A leucine in a loop near the N-terminus stands out in this site on the ubiquitin-like domain-containing protein of Phaeomonas parva. The rest of the site spans strands, loops and a helix, mixing hydrophobic and charged side chains.

Target sequence: MMAPSAGGAAGTTLANEMLDVALVPVAVSSSSLEPVKKKLPANLPVIRLKQMARRLFGIEVDQMVLSFRVDKASISEQLDDDDQTLRYFGVSDGGEIFVNEKE

Starting minibinder, 93 residues: SPARRAEVRAAVRSIYEQVKARLEAKDFKPSSFAELRANIEILQDNSPEAAKLVALGNRFIHSAEKRGDEPEVQAYLKELLDQIKAELERLLA

Backbone model:
């Protein structure tokens, strides 16, 4: 008898993963904005995160640069493809996403 | 299921070995990561406990593709390999 693969078909996958991240505005000249903690899906496209950050910090999407860093020793990496997800860039639970304005 | 667990364990081992091989060869062309990406997808589909390993693997690929020829990035990639090894040991314990 061919058994259904109910146990083999994972009902819980990383596709549903949620990340607790901090959105950290970097020294924007006209405000002293505080970091904002968010729970975000790991499959969230970068463009959607930029839209959220625009509402939070007032930086226009086309002027916004997002980067992430896990700790002070790691290299910051830009989220430089609006169509890719946070998971694609390796953003992890507890990470920081820095919100900057283009120079 | 035993078959799924075996597939996950094989993917975990393969991720470590492929990251190590890419770093040793200093071969970071996007096409050279095809097997690594495939094994990461196996974990994404089957293993929520491997979330940290998936993140580490994706970070390795992205940093290596973009900046793998920079010495400070190569040092970072070696640190990622150490973290990936630790995750392999945790997941396979």
């Amino acid at each position: 008898m061919m058994a259904p693969s109910a146990g083999g078909a994972a009902g819980t996958t990383l596709a549903n993963e949620m990340l607790d991240v901090a959105l950290v505005p970097v020294a924007v000249s006209s405000s002293s904005l505080e970091p904002v903690k968010k729970k975000l899906p790991a499959n969230l496209p970068v463009i959607r995160l930029k839209q959220m950050a625009r509402r939070l910090f007032g930086i226009e999407v086309d002027q916004m640069v997002l980067s992430f860093r896990v700790d002070k020793a790691s290299i910051s990496e830009q989220l430089d493809d609006d169509d890719q997800t946070l998971r694609y860039f390796g953003v992890s639970d507890g990470g920081e996403i820095f919100v900057n304005e283009k120079e | 299921s035993p078959a799924r667990r075996a597939e996950v364990r094989a993917a975990v081992r393969s991720i470590y070995e492929q990251v190590k091989a890419r770093l040793e060869a200093k071969d970071f062309k996007p096409s050279s990561f095809a097997e690594l990406r495939a094994n990461i997808e196996i974990l994404q589909d089957n293993s929520p406990e491997a979330a940290k390993l998936v993140a580490l693997g994706n970070r390795f690929i992205h940093s290596a593709e973009k900046r793998g020829d920079e010495p400070e990035v190569q040092a970072y990639l070696k640190e990622l390999l150490d973290q990936i090894k630790a995750e392999l040991e945790r997941l396979l314990a």

All structures and outcomes here come from prediction, with no affinity measured. Each mutant is compared with the parent sequence, the best design up to that point. Substitutions are always in the binder, and target residues are marked as such.

## Mutant 1

Problem: Loop residue S47 grazes target L14, and Y76 in helix 4 rests on target I75. What do S47I and Y76I do?

Solution: Predicted affinity is far lower, and the model finds no reliable binding pose. Isoleucine may lack tyrosine's reach or crowd the loop.

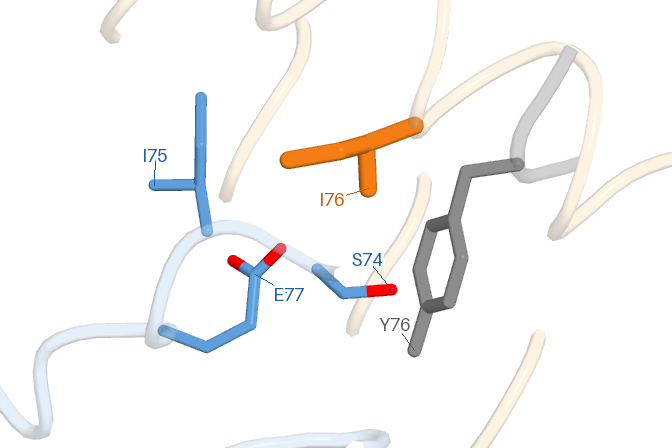
Y76I near target S74, I75 and E77, with the old side chain gray, the new one orange and target residues blue. These views use one predicted model apiece and draw its polar contacts as dashes; the text counts only contacts that most of the models share.

## Mutant 2

Problem: In helix 3, N58 hydrogen-bonds to the backbone of target R87 and lies against target Y88, while K66 brushes target D80. How does N58Q with K66F fare?

Solution: It underperforms badly in silico and cannot be placed with confidence. Glutamine's extra carbon may misalign the hydrogen bond, and phenylalanine is probably a poor neighbour for aspartate.

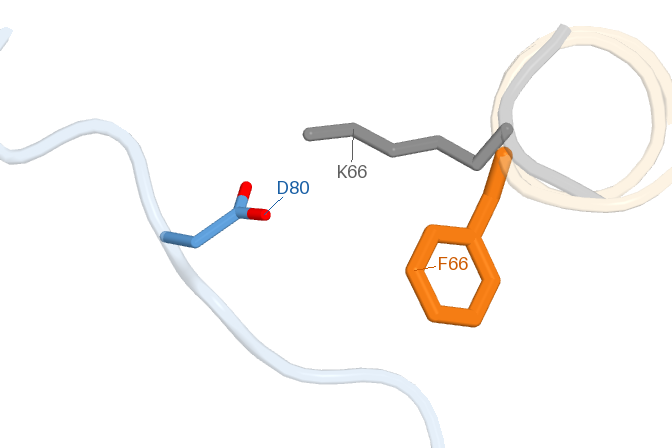
K66F beside target D80, overlaid on the parent's pose.

## Mutant 3

Problem: V54 in helix 3 nestles against target L14 and R87, and V73 in helix 4 meets target I75. What follows from V54L and V73D?

Solution: By the model, this mutant is much less likely to bind. No dependable complex emerges, perhaps because leucine needs more room or aspartate puts charge against a hydrophobic surface.

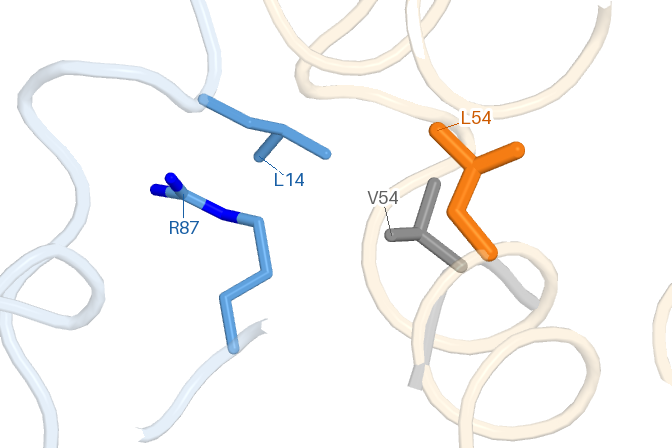
V54L with target L14 and R87, overlaid on the parent's pose.

## Mutant 4

Problem: Q44 in helix 2 contacts target L14 and R87 and shares a backbone hydrogen bond with that leucine. S63 in helix 3 hydrogen-bonds to target E77. What about Q44S with S63T?

Solution: Predicted affinity is essentially unchanged, so the parent sequence stays. S44 keeps both interactions with target L14 but loses target R87, and binder R59 stops packing against target G90. T63 retains the bond to target E77 and adds packing there, possibly offsetting those losses.

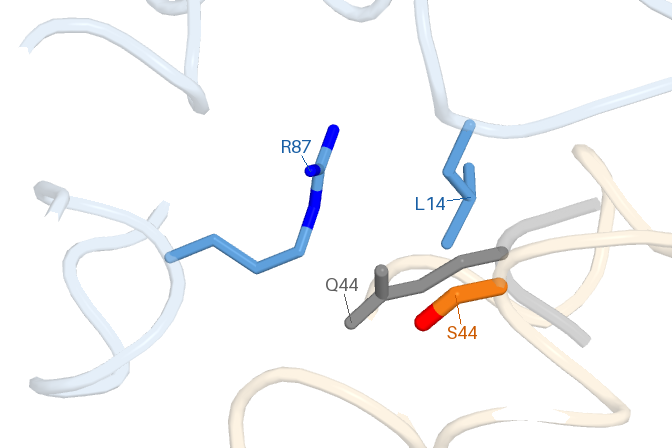
Q44S beside target L14 and R87.

## Mutant 5

Problem: V54 touches target L14 and R87. R59, also in helix 3, lies across target F68, V70 and G90, hydrogen-bonding to that glycine's backbone and to target S92. How do V54I and R59K compare?

Solution: Together they are predicted to weaken binding greatly, leaving the pose uncertain. Lysine keeps the charge but may not reproduce arginine's hydrogen bonds, and isoleucine may be too bulky.

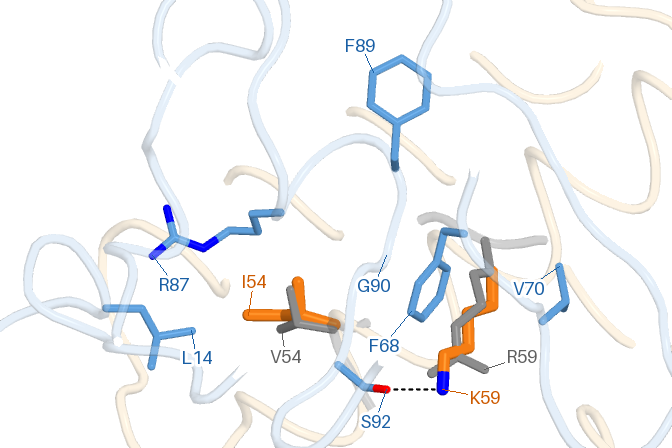
R59K and V54I among target L14, F68, V70, R87, G90 and S92.

## Mutant 6

Problem: Q44 sits against target L14 and R87, and S63 bonds to target E77. What happens with Q44M and S63L?

Solution: The mutant is predicted to bind better and becomes the parent sequence. M44 keeps the backbone bond to target L14 and the contact with target R87, though it no longer packs against the leucine. L63 trades a hydrogen bond for packing against target I75 and E77, while binder R59 loses its packing against target G90. Covering more nonpolar surface on the target strand may explain the gain, but neither substitution is tested alone.

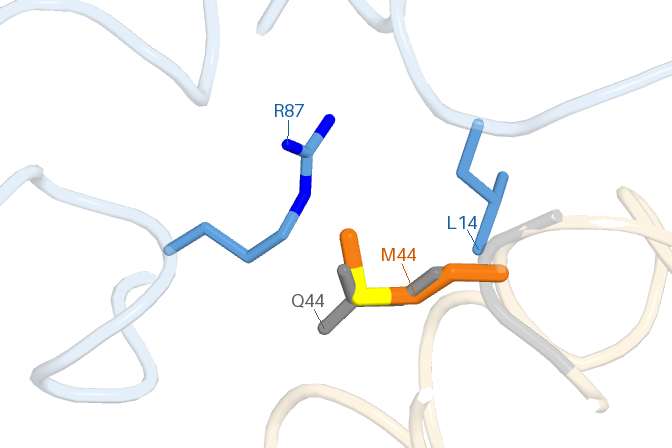
Q44M next to target L14 and R87.

## Mutant 7

Problem: L63 covers target I75 and E77, while Y76 now only skims target V70, D71 and I75. What is the effect of L63Y and Y76F?

Solution: Predicted affinity drops sharply, and no convincing pose remains. A ring may not fit at position 63, or the hydroxyl of Y76 may matter more than its light contacts suggest.

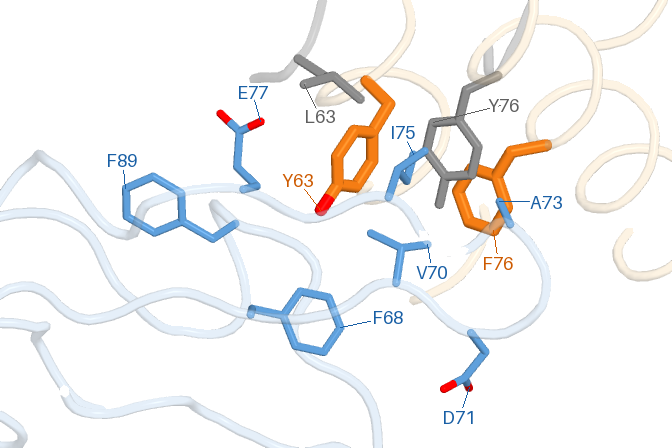
Y76F and L63Y near target V70, D71, I75 and E77.

## Mutant 8

Problem: R59 rests on target F68 and V70 and bonds to the backbone of target G90. E72 in helix 4 leans on target I75. How does R59Y with E72N perform?

Solution: It underperforms in silico. Y59 keeps the hydrophobic contacts but bonds to the backbone of target I75 instead, and N72 hardly reaches that isoleucine. Losing the link to target G90 or the packing at position 72 may outweigh a new salt bridge between binder K66 and target E77.

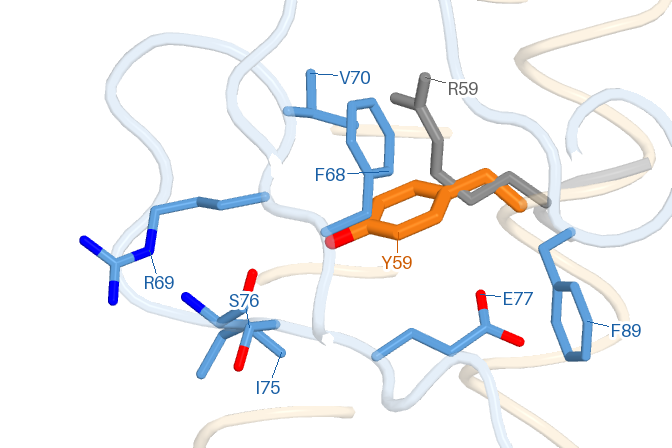
R59Y with target F68, V70 and I75.

## Mutant 9

Problem: In helix 3, A55 lightly touches target G90, V91 and S92, and H62 lies against target F89. What comes of A55R and H62R?

Solution: The model makes binding far less likely and settles on no pose. Arginine may be too large beside the target loop at position 55, or a poor replacement for histidine's ring at 62.

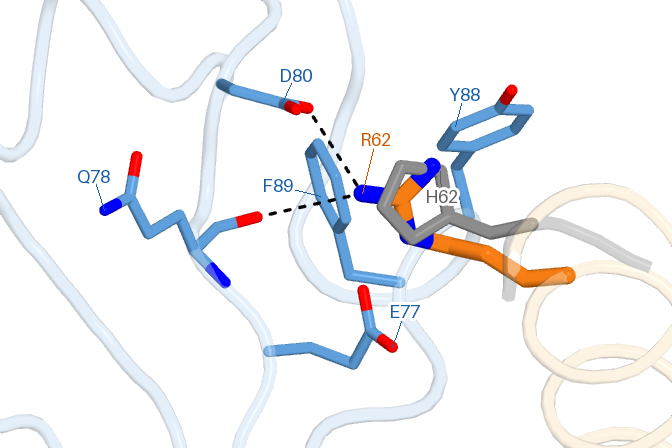
H62R near target E77, D80, Y88 and F89.

## Mutant 10

Problem: In helix 2, L43 grazes target L14, while M44 bonds to that residue's backbone and contacts target R87. How do L43V and M44H change things?

Solution: This pair is predicted to bind worse. V43 makes no consistent contact. H44 lies against target L14 and R87 and hydrogen-bonds to the arginine, but its backbone bond moves to target T13. That shift, or valine's low helix propensity, may cost more than the new contacts supply.

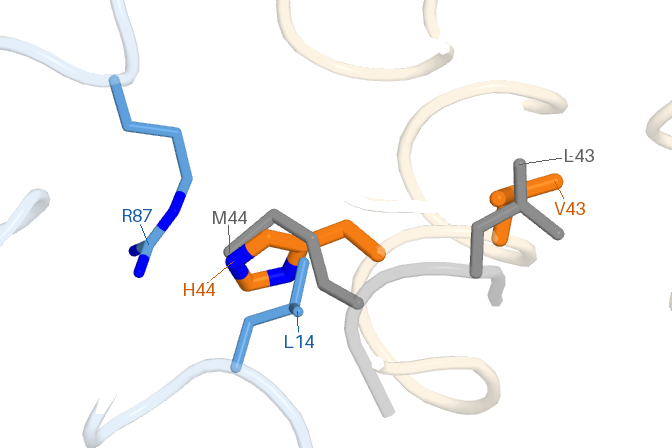
M44H and L43V beside target L14 and R87.

## Mutant 11

Problem: N58 bonds to the backbone of target R87 and touches target Y88, and K66 forms a salt bridge with target D80. What do N58W and K66R bring?

Solution: Predicted affinity is lower. R66 bridges to both target E77 and D80, but W58 only brushes target R87, Y88 and G90. Losing asparagine's backbone bond is a plausible cause.

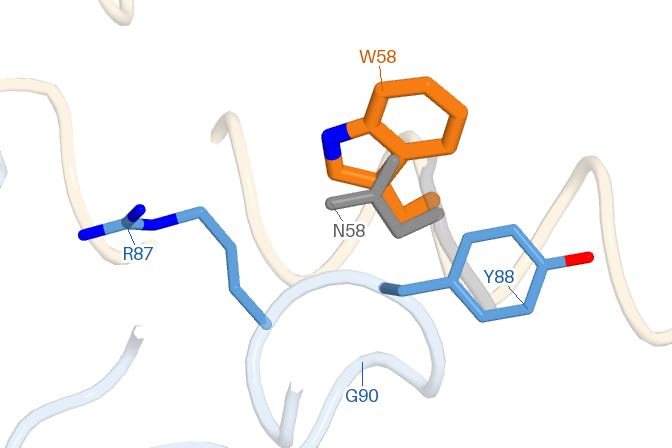
N58W with target R87, Y88 and G90.

## Mutant 12

Problem: M44 engages target R87 and the backbone of target L14, and Y76 skims target V70, D71 and I75. Where do M44F and Y76T leave the design?

Solution: It underperforms by a wide margin in silico, with no trustworthy pose. Phenylalanine may be too bulky and rigid beside the target loop, or threonine too short to replace tyrosine.

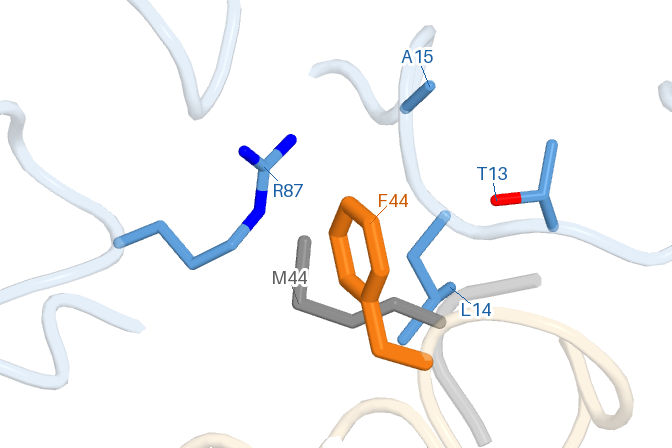
M44F near target T13, L14, A15 and R87.

## Mutant 13

Problem: L63 packs against target I75 and E77, and R67, further along helix 3, just reaches target I75 and S76. What results from L63I and R67Y?

Solution: Binding is predicted to be much weaker, and the binder's placement is unresolved. Isoleucine may not reproduce leucine's fit, or losing arginine's charge may hurt near this acidic strand.

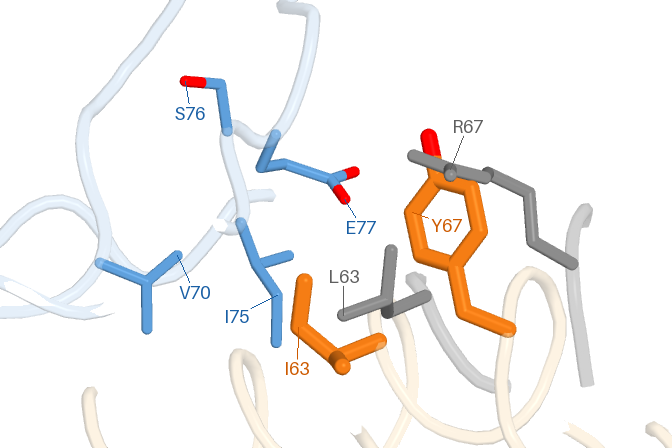
L63I and R67Y with target V70, I75, S76 and E77.

## Mutant 14

Problem: V54 rests on target L14, and Q83 in helix 4 hydrogen-bonds to target D71. How does V54R with Q83L turn out?

Solution: It is far less likely to bind, by the model, which yields no reliable complex. Arginine may bring unwanted bulk and positive charge near target R87, and leucine's side chain cannot make glutamine's hydrogen bond.

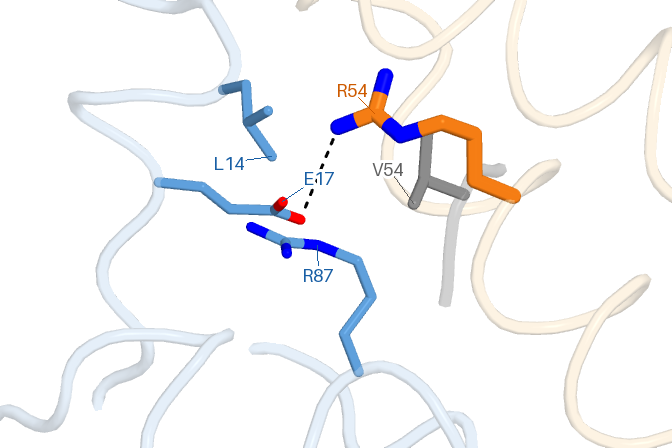
V54R near target L14, E17 and R87.

## Mutant 15

Problem: K29 and E49 lie in binder loops, neither in steady contact with the target. What do K29S and E49D do?

Solution: The mutant outperforms the parent sequence in silico, and both substitutions carry forward. Neither new residue touches the target consistently, so their contacts do not explain the gain. An effect on loop shape is possible.

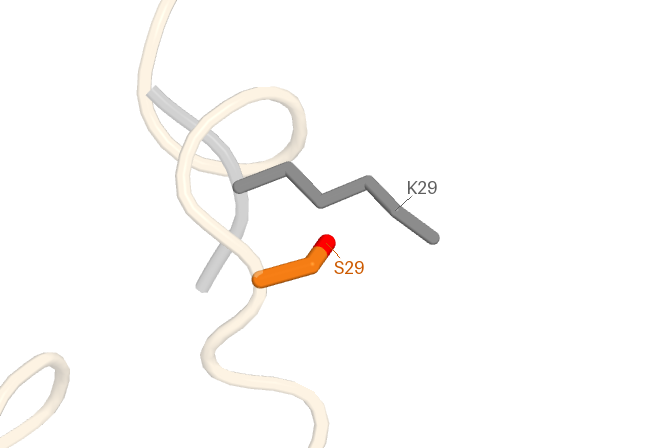
K29S, with no target residue close enough to draw.

## Mutant 16

Problem: R59 now contacts target F68, V70, G90 and S92 and forms a salt bridge with target D71. Y76 lies against target V70, D71 and I75, hydrogen-bonding to the aspartate. What about R59D with Y76L?

Solution: Predicted affinity falls steeply, with no credible pose. The short, negative D59 may repel target D71, while leucine lacks tyrosine's ring and hydroxyl.

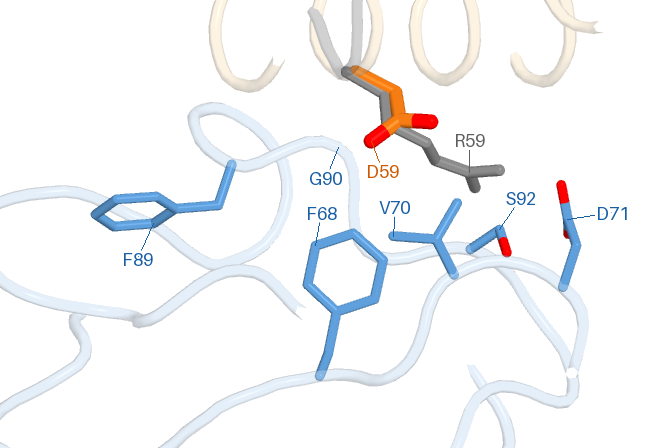
R59D near target F68, V70, D71 and S92, overlaid on the parent's pose.

## Mutant 17

Problem: V54 sits against target L14 and R87, and R59 spans target F68, V70, D71, G90 and S92. How do V54F and R59Y fare together?

Solution: They are predicted to weaken binding severely, and the model cannot place the binder reliably. Mutant 8 retains a pose with R59Y, which points toward crowding by F54, although the parent sequence and accompanying substitution differ.

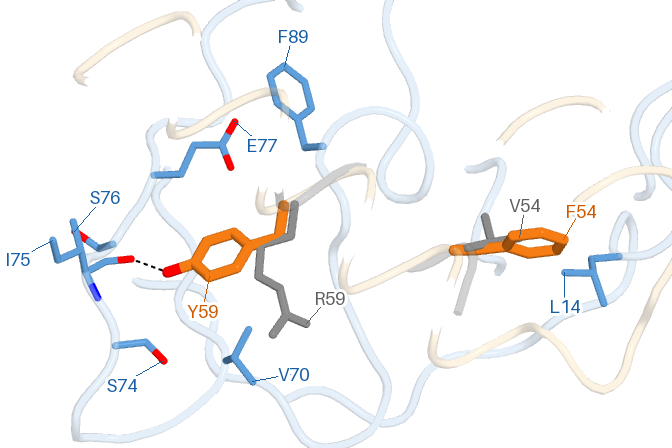
R59Y and V54F among target L14, V70, I75 and F89.

## Mutant 18

Problem: Loop residue A50 brushes target L14, and R59 pairs with target D71 while bonding to target G90 and S92. What follows from A50P and R59E?

Solution: The mutant is predicted to bind far worse and has no well-defined pose. As in mutant 16, charge reversal near target D71 is a likely contributor, though proline could also distort the loop.

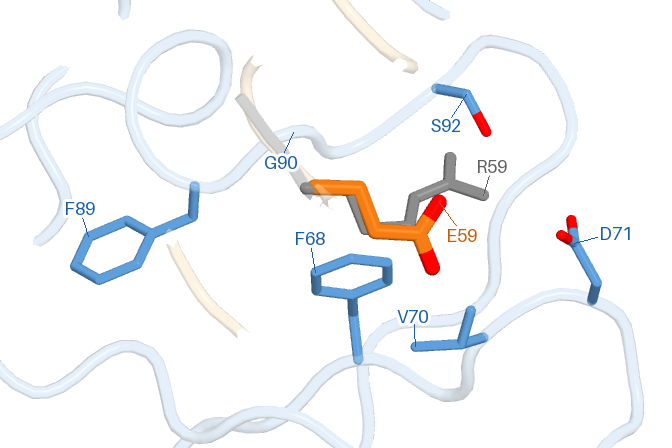
R59E near target F68, V70, D71 and G90, overlaid on the parent's pose.

## Mutant 19

Problem: Loop residue P48 rests on target T12, and A51 in helix 3 grazes target L14 and E17. What is the effect of P48D and A51G?

Solution: Predicted affinity is higher, and both substitutions are kept. D48 lies against target G11 as well as T12, G51 keeps the same light contacts, and binder S47 gains a backbone-to-backbone hydrogen bond with target L14. Added flexibility may let the binder loop align with the target loop.

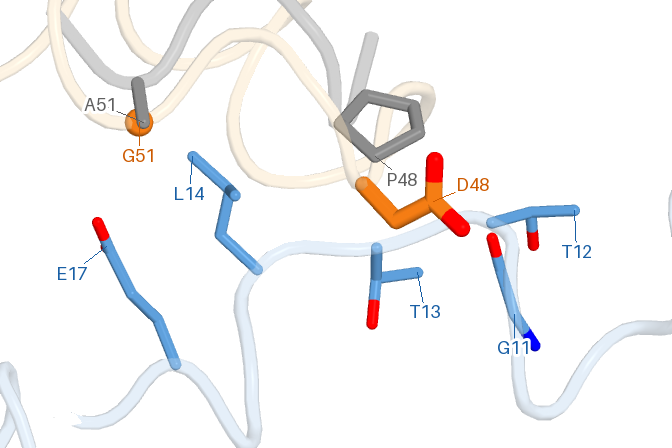
P48D and A51G with target G11, T12, L14 and E17.

## What this target wants

Mutant 19 is the best design overall. It carries K29S, Q44M, P48D, E49D, A51G and S63L, has a confidently modelled interface, and is predicted to bind far better than the starting design.

Final sequence: SPARRAEVRAAVRSIYEQVKARLEAKDFSPSSFAELRANIEILMDNSDDAGKLVALGNRFIHLAEKRGDEPEVQAYLKELLDQIKAELERLLA

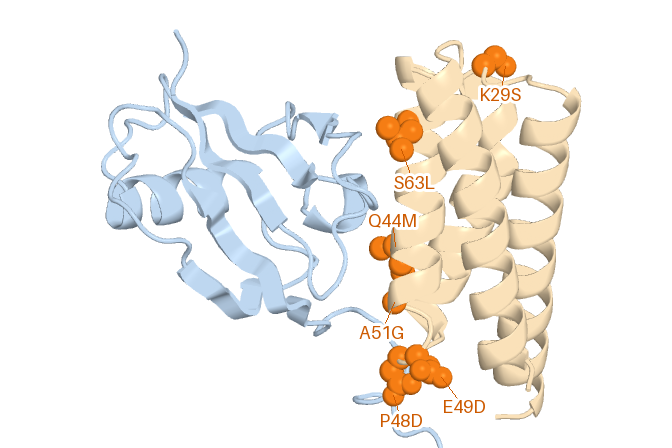
The final complex, with the target pale blue, the binder pale orange and side chains that differ from the start as orange spheres.

The predictions favor backbone pairing with the target loop around T12 and L14, supplied by binder M44 and S47. Flexible methionine at 44 suits the neighbouring target R87, and aspartate at 48 with glycine at 51 appears to help the pairing.

Helix 3 carries much of the modelled interface. The favored side chains are a compact valine at 54 against target L14 and R87, asparagine at 58 for the backbone of target R87, and arginine at 59, which crosses target F68 and V70 and bonds to target G90 and S92. Histidine at 62 meets target Y88 and F89, leucine at 63 covers target E77, and lysine at 66 pairs with target E77 and D80. From helix 4, tyrosine at 76 rests on target V70 and I75.

The predictions disfavor larger residues at 54, replacing N58 or Y76, and replacing R59, whether with an acid, tyrosine or even lysine. Because substitutions come in pairs throughout, these preferences are inferences, best supported where several different mutants agree.